# Designing a nanobody against a DjlA domain protein

The target is a co-chaperone DjlA N-terminal domain-containing protein from Pirellulaceae.

Target sequence: MNYLDELRGIVLADRKITPSEVTLIERYLVADKTLDLDDVKFLVELMKAADEVCPEFDAILFPCVRSVILEDGQVTTDECLVLMELLCSGDEIRQSERNLIDSIFQQIKSPSPEFVRLYNAVFGAACSVN

Starting nanobody: QVQLQESGGGLVQAGGSLRLSCATSTHTDSIYTMAWFRQAPGKEREFVAVLRFDDGSTDYANSVKNRFTISRDNAKNTVYLQMNSLKPEDTAVYYCAAIAYSSGGGYGGFSLNWGQGTQVTVSS

Modelled complex:
């Protein structure tokens, strides 16, 4: 049993991400060898499993996403899919999520067509990911 | 990059106390969380304690609860591990580690940083 299975079980049991569970996530991230897309996918999985998410979760989620996405200066197809899952996790795209996408777009020198489409979808309408 | 330097390790008798320090090269405003890990010879590195900087939340491994306390002194850019009621099985190299903001203040990404470690030896 590892931290990932424990965290998944705790969130699924009560469908909440609490400050104590964010502390468990911090232990996992510190212990991880590298911060990568699998870490982002896991955080998004937890967020989608929860009905209630504490504000502390965004404080870990958004810097993790920025670090992973901006590592090589381009947003890959897989990274775009993970970003779309993040944005559609709730009923609407939150302003903090819009700010995240805008900050990534401003830092990418030559955004891929996929990421340009995502950017335009975020700033043109509510999330409609298929 | 945040540089981390542990100090305060040494030899201590069982039942005794030590305080480890982890000094950071940067302002604590740039740090999201700090943690202590330890590694005994022939064993995997294990979690000891964690402190989240924004609200002061802490957590501990079950093996050290009620004996170890993690704390910070922002004026000195230092995190401490107070270790009481030490046991021979606490013998290990103790590492501090940090999740820090890569461009400061939370507008950047994260970086993961580890110190070089300090030896704690508990004799029976």
């Amino acid at each position: 049993m590892n931290y990932l299975d424990e965290l998944r079980g705790i969130v699924l049991a009560d469908r909440k991400i609490t400050p104590s569970e964010v502390t468990l996530i911090e232990r996992y991230l510190v212990a991880d060898k590298t911060l990568d897309l699998d870490d982002v996918k896991f955080l998004v999985e937890l967020m989608k499993a929860a009905d209630e998410v504490c504000p502390e979760f965004d404080a870990i989620l958004f810097p993790c996403v920025r670090s992973v996405i901006l590592e090589d200066g381009q947003v890959t197809t897989d990274e775009c899919l993970v970003l779309m899952e993040l944005l559609c996790s709730g009923d609407e795209i939150r302003q903090s999520e819009r700010n995240l996408i805008d900050s990534i777009f401003q830092q990418i020198k030559s955004p891929s067509p996929e990421f340009v489409r995502l950017y335009n979808a975020v700033f043109g309408a509510a999330c409609s990911v298929n | 990059q945040v540089q981390l330097q542990e100090s305060g390790g040494g030899l201590v008798q069982a039942g005794g106390s030590l305080r480890l320090s982890c000094a950071t090269s940067t302002h604590t405003d740039s740090i999201y969380t700090m943690a202590w890990f330890r590694q005994a010879p022939g064993k995997e590195r294990e979690f000891v304690a964690v402190l989240r900087f924004d609200d002061g939340s802490t957590d501990y491994a079950n093996s050290v609860k009620n004996r170890f306390t993690i704390s910070r002194d922002n004026a000195k850019n230092t995190v401490y591990l107070q270790m009481n009621s030490l046991k021979p099985e606490d013998t290990a190299v103790y590492y501090c580690a940090a999740i820090a903001y890569s461009s400061g203040g939370g507008y950047g990404g994260f970086s993961l940083n580890w110190g070089q470690g300090t030896q704690v030896t508990v004799s029976s």

All structures and binding effects here are computed predictions, with nothing measured in the laboratory.

## Around the target's E26 and R27

Variant 1. In the binder's CDR1, T33 rests against the target's E26. What does T33E do?

Result: Predicted affinity decreases sharply, and no reliable pose emerges. The new carboxylate would sit beside that of E26, so repulsion is a likely cause.

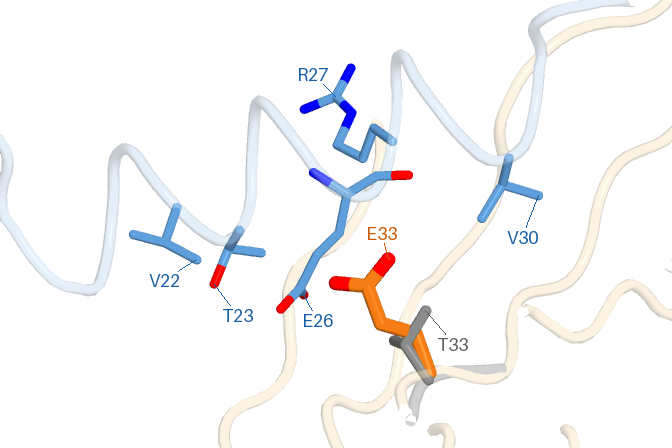
T33E overlaid on the earlier pose, with the old side chain gray, the new one orange, and target residues including E26 and R27 blue. Here and below, any dashes link polar atoms that lie close in one sampled model; the text counts only contacts that most of the models share.

Variant 2. Binder T33 meets target E26, while G106 in CDR3 grazes target R66. How does T33P/G106A fare?

Result: The predicted effect is strongly negative, and the binder cannot be placed with confidence. Proline may distort CDR1, though G106A could also contribute.

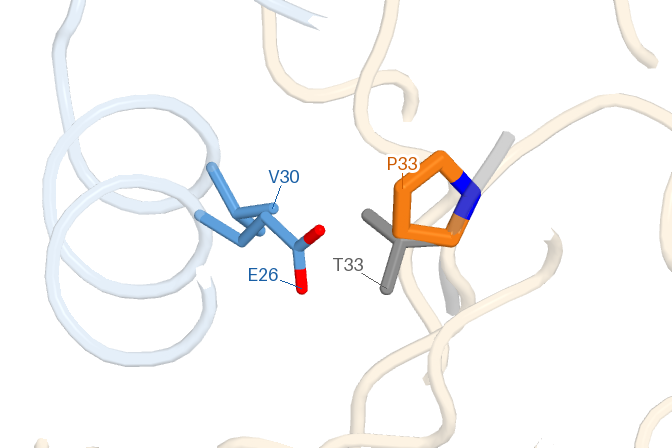
T33P overlaid on the earlier pose, near target E26 and V30.

Variant 3. V50 in CDR2 lies against the target's R27. What follows from V50L?

Result: Predicted affinity increases, making this the running best. L50 touches target E26 as well as R27, probably because its extra length reaches their aliphatic stems. Binder I99 gains contact with E26, and binder W114 hydrogen-bonds to the target's V30 backbone. In CDR1, Y32 loses target A59 and T33 eases away from E26.

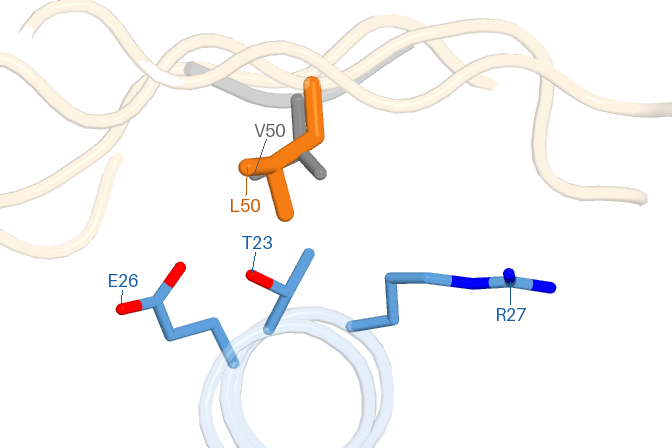
V50L beside target T23, E26 and R27.

Variant 4. Binder T33 now only brushes target E26, L50 meets E26 and R27, and I99 in CDR3 touches target E26 and V30. What does T33P/L50V/I99L do?

Result: A large decrease in predicted affinity follows, without a dependable pose. The proline and the return to valine are both suspects, but this variant cannot separate them from I99L.

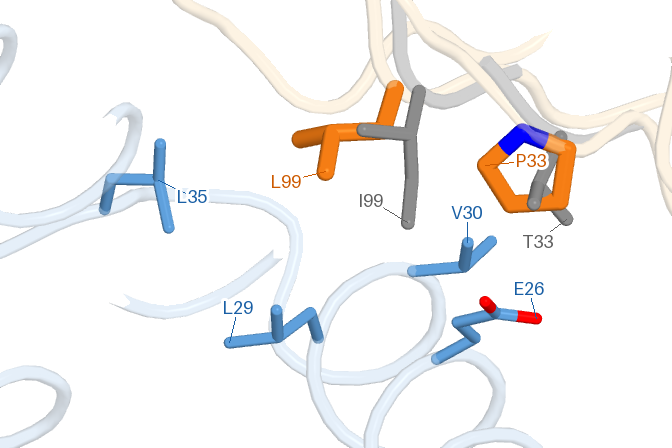
I99L and T33P overlaid on the earlier pose, near target E26, L29, V30 and L35.

## The target's P63 patch and nearby charges

Variant 5. R52 in CDR2 forms a salt bridge with target E26 and a hydrogen bond with T23. F110 in CDR3 covers target I60, P63 and C64, with a backbone hydrogen bond to S67. How does R52L/F110Y fare?

Result: Predicted affinity decreases steeply, and the pose becomes uncertain. Leucine cannot keep the salt bridge, and tyrosine may push a hydroxyl into a nonpolar patch. Either could be responsible.

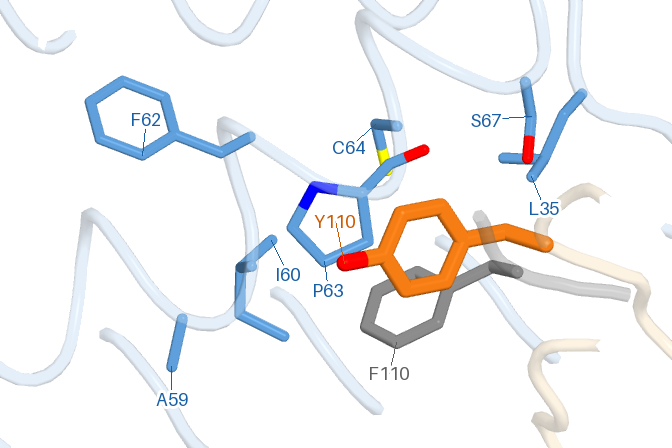
F110Y overlaid on the earlier pose, near target I60, P63, C64 and S67.

Variant 6. What if F110I alone replaces the binder's ring against target I60, P63 and C64?

Result: Predicted affinity is essentially unchanged, and the running best stays. I110 trades target I60 for L35 while keeping the other contacts, and binder R52 gains a hydrogen bond to the target's P19 backbone. The patch apparently does not require an aromatic ring.

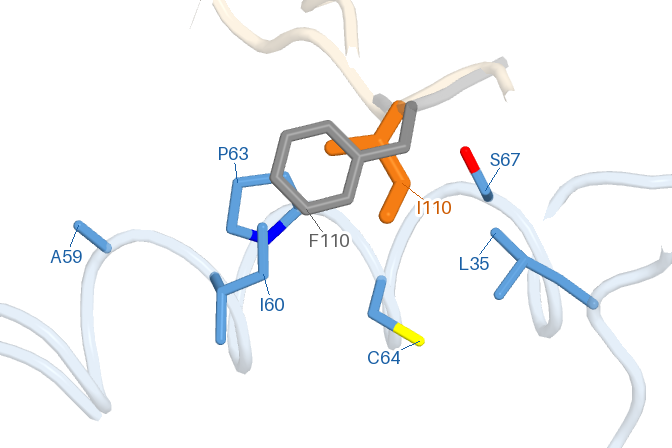
F110I among target L35, I60, P63 and C64.

Variant 7. Y32 in CDR1 hydrogen-bonds to target E26 and touches I60, while D55 in CDR2 has no stable partner. What does Y32R/D55R do?

Result: The predicted effect is neutral, so neither mutation is kept. R32 forms a salt bridge with E26, and R55 with target E56. Binder F110 gains target L35, but R52 loses its hydrogen bond to target T23. That loss, or the cost of stripping water from charges, may offset the new bridges.

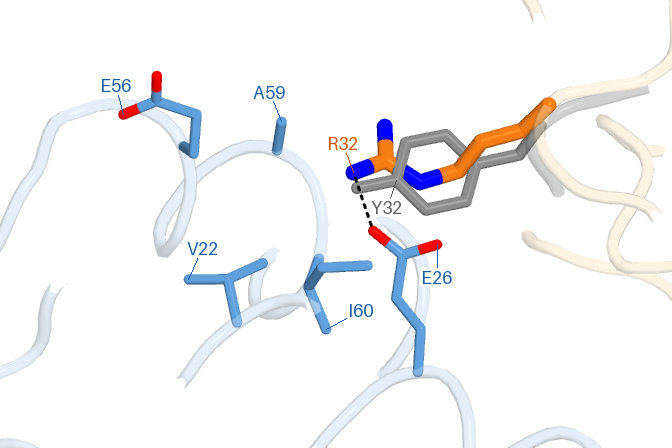
Y32R near target E26, E56, A59 and I60.

Variant 8. Y107 in CDR3 makes only glancing contact with the target's R66. What comes of Y107S?

Result: Predicted affinity holds level, and the running best is retained. Serine's contact with R66 is just as marginal, suggesting that the ring contributes little.

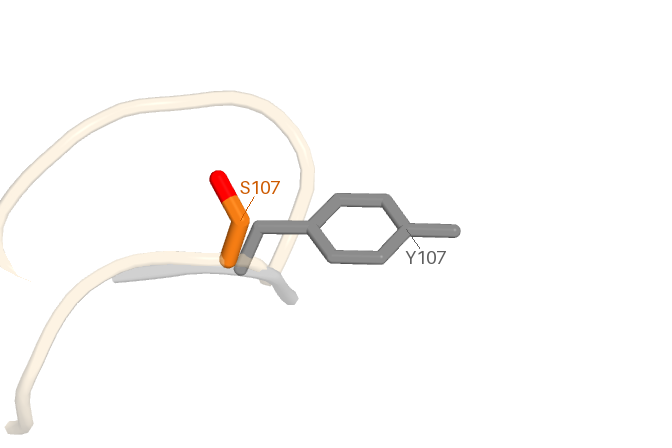
Y107S, with no target residue close enough to draw.

## The target's E26 helix and adjoining loop

Variant 9. Binder L50 meets target E26 and R27. In CDR3, G109 skims target P63, R66 and S67, and L112 nestles against target L29, K33, T34 and L35. How does L50V/G109P/L112D fare?

Result: The predicted effect is strongly negative, with no trustworthy pose. Aspartate brings charge to a largely nonpolar contact, proline restricts the loop, and valine has less reach. Any of these might matter.

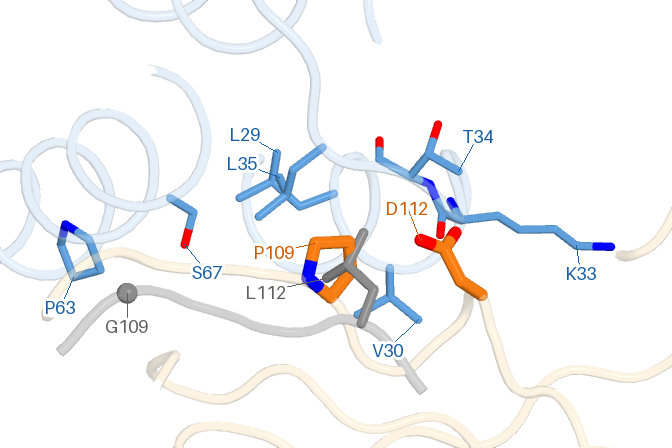
L112D and G109P overlaid on the earlier pose, near target L29, K33, L35, P63 and S67.

Variant 10. Binder L50 spans target E26 and R27. What happens with L50Y?

Result: Predicted affinity decreases. Y50 touches target T23 and E26 and hydrogen-bonds to E26, but gives up R27. Leucine seems to fit this helix better than either the shorter valine or the bulkier tyrosine.

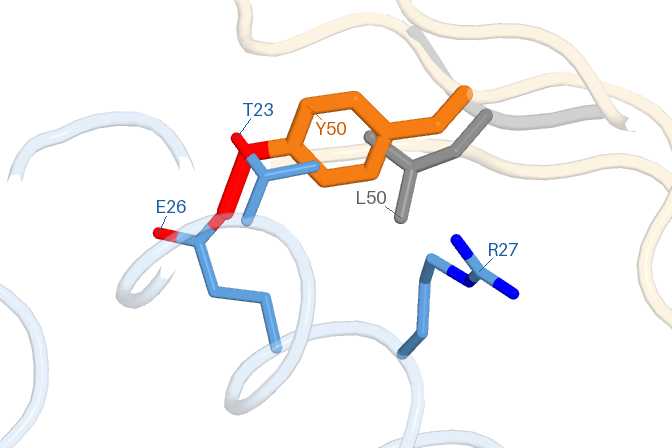
L50Y beside target T23, E26 and R27.

Variant 11. Binder I99 contacts target E26 and V30, G109 lies at the edge of target P63, and L112 sits against target L29 and the K33–L35 loop. What does I99D/G109P/L112M do?

Result: Predicted affinity decreases greatly, and no convincing pose is found. Aspartate near E26 plausibly replaces nonpolar contact with repulsion, although the other mutations may share the blame.

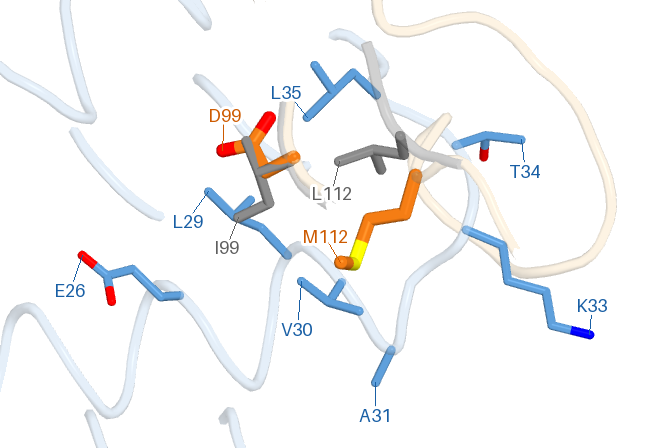
L112M and I99D overlaid on the earlier pose, near target E26, V30, K33 and L35.

## The binder's CDR1 and CDR3 contacts

Variant 12. Binder Y32 contacts target E26 and I60, Y107 grazes target R66, and F110 covers target I60, P63 and C64. How does Y32R/Y107S/F110I fare?

Result: The predicted effect is positive, and all three mutations join V50L in the running best. R32 forms a salt bridge with E26, hydrogen-bonds to the target's E56 backbone, and touches A59 and I60. I110 again trades I60 for L35. Backbone hydrogen bonds link S107 to target R66 and Q107, and binder G106 to R66. Binder T33 regains E26, and R52 bonds to the target's P19 backbone. Each mutation has appeared in a neutral variant, so they may work together to reseat the loops.

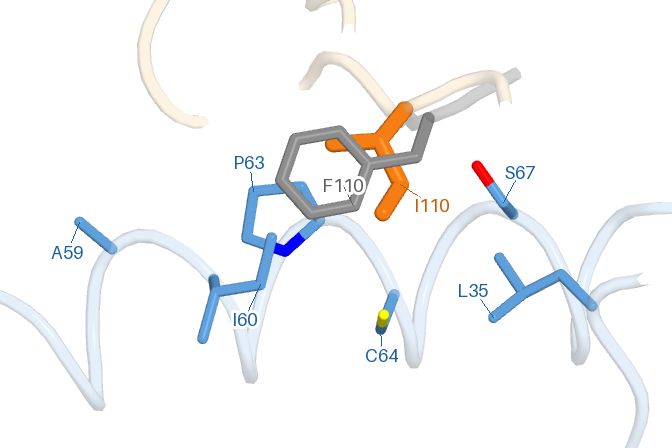
F110I among target L35, P63, C64 and S67.

Variant 13. Binder I99 lies against target E26 and V30. What does I99L do alone?

Result: Predicted affinity decreases sharply. L99 keeps both partners, and binder L112 gains V30. However, binder T33, G106 and I110 lose their respective contacts with target E26, R66 and L35. Isoleucine's branching near the backbone may support the surrounding loops, but the contacts at position 99 do not explain so large a drop.

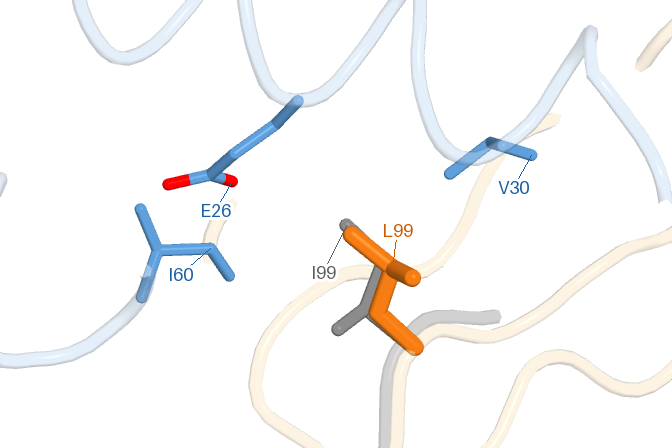
I99L near target E26, V30 and I60.

Variant 14. Binder R32 pairs with target E26 and the E56 backbone, while L112 contacts target L29, K33, T34 and L35. What follows from R32F/L112M?

Result: The predicted effect is negative. F32 lies against target E26, A59 and I60 without arginine's polar bonds, and M112 retains only L35. Either loss could account for the decline.

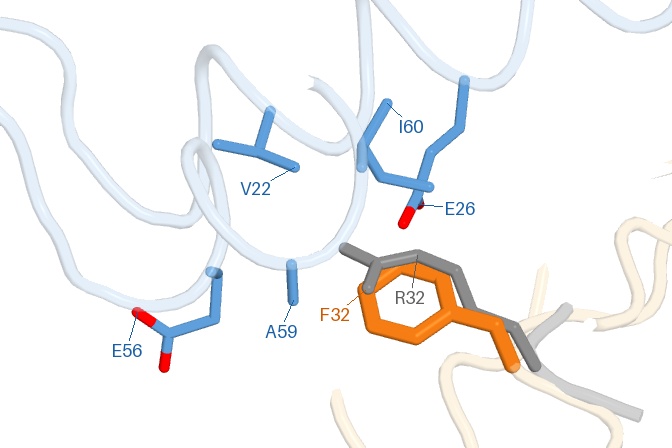
R32F near target E26, E56, A59 and I60.

Variant 15. Binder S107 makes backbone hydrogen bonds to target R66 and Q107. What does S107P do?

Result: Little changes in predicted affinity, and the running best keeps serine. Those bonds disappear, as does the one from binder G106 to R66. Proline's contact with R66, or its rigidity, may compensate.

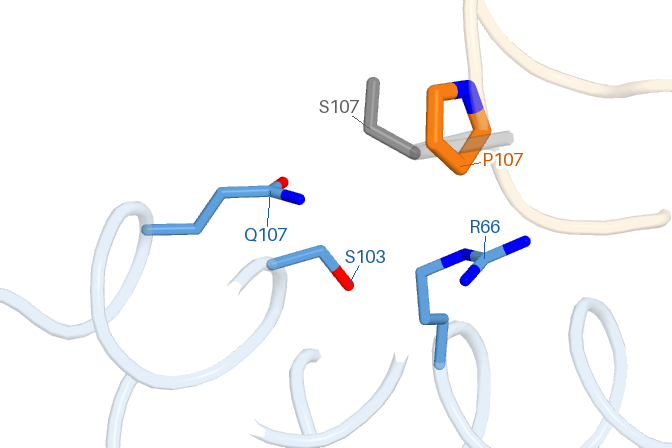
S107P near target R66, S103 and Q107.

## Around the target's K33–L35 loop

Variant 16. Binder G106 makes a backbone hydrogen bond to target R66, and L112 rests on target L29 and the K33–L35 loop. How does G106S/L112S fare?

Result: Predicted affinity decreases. S106 keeps the bond, while S112 exchanges leucine's contacts for target V30 and a hydrogen bond to the D32 backbone. Binder I99 gains target L29, and R32 loses its bond to target E56. Reduced nonpolar contact at position 112 is a plausible cause, though it is not isolated.

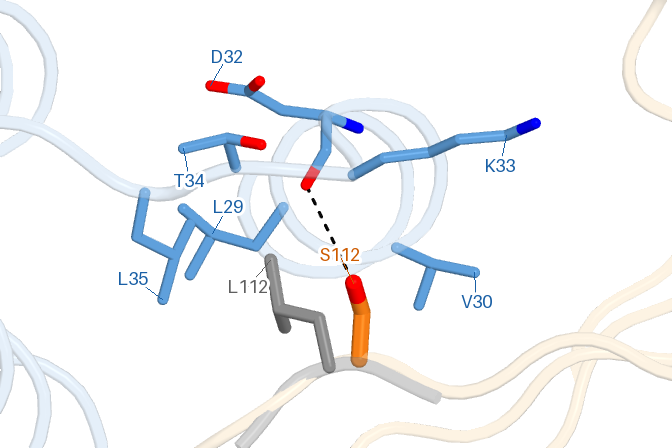
L112S near target L29, V30, D32 and L35.

Variant 17. Binder R32 bonds to target E26 and E56, and L112 touches target L29, K33, T34 and L35. What comes of R32F/L112I?

Result: This pair has a negative predicted effect. F32 again lacks the polar bonds, I112 keeps all but T34, and binder W114 loses its hydrogen bond to target V30. Both R32F variants decline, which points toward the missing arginine, but both also alter position 112.

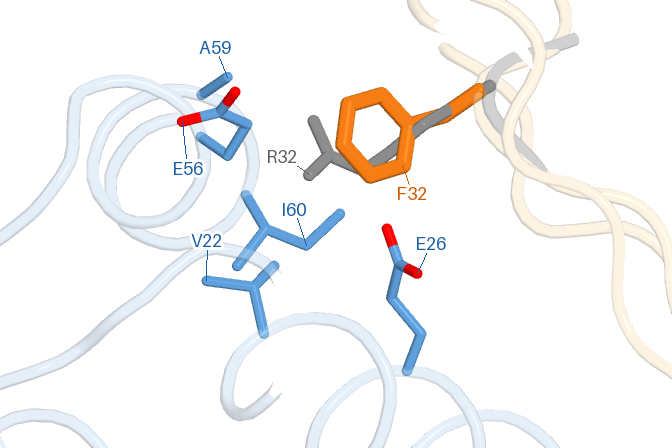
R32F beside target V22, E26, E56 and I60.

Variant 18. S57 in CDR2 has no lasting target contact, and binder L112 lies against target L29 and the K33–L35 loop. What does S57A/L112V do?

Result: Predicted affinity increases, and both mutations enter the running best. A57 just brushes target T23. V112 keeps K33 and L35 and exchanges L29 and T34 for V30. Compact valine may sit better here, although its contribution cannot be separated from that of S57A.

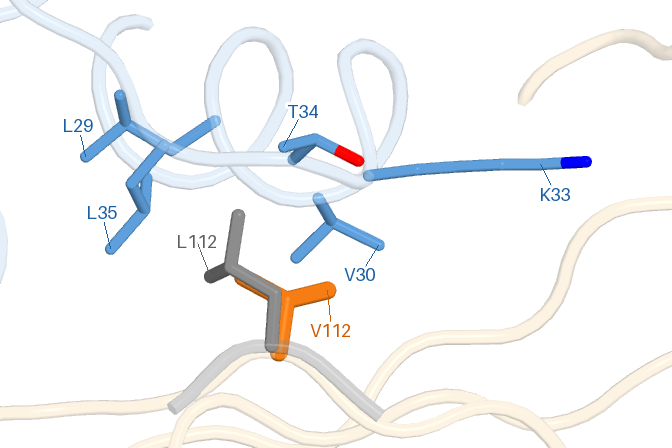
L112V near target V30, K33 and L35.

## The whole interface

The overall best is variant 18, carrying Y32R/V50L/S57A/Y107S/F110I/L112V. Its predicted affinity is far above that of the starting design, and its interface is modelled with confidence.

Final nanobody: QVQLQESGGGLVQAGGSLRLSCATSTHTDSIRTMAWFRQAPGKEREFVALLRFDDGATDYANSVKNRFTISRDNAKNTVYLQMNSLKPEDTAVYYCAAIAYSSGGGSGGISVNWGQGTQVTVSS

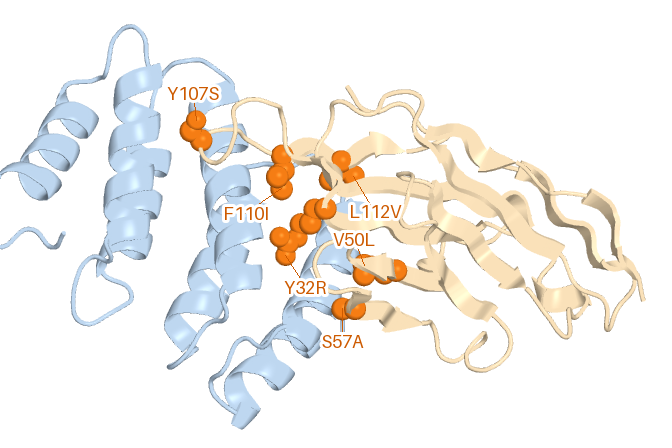
The final complex, with the target pale blue, the binder pale orange, and side chains that differ from the start as orange spheres.

The predictions favor a binder that meets the target's E26 with arginines at positions 32 and 52 and a small, polar T33, while binder D59 pairs with target R27. Alongside these charges, they favor nonpolar side chains of particular shapes: L50 across target E26 and R27, I99 against target V30, isoleucine or phenylalanine at 110 on the target's P63 patch, and valine or leucine at 112 beside target L35. Framework F37 and W114 also cover V30. Binder position 107 is more tolerant, accepting tyrosine, serine or proline.

The clearest predicted penalties come from glutamate at binder position 33, tyrosine at 50 and leucine at 99. Proline at 33 or 109, aspartate at 99, aspartate or serine at 112, and nonpolar replacements for either arginine also look best avoided, though that evidence comes only from combined mutations.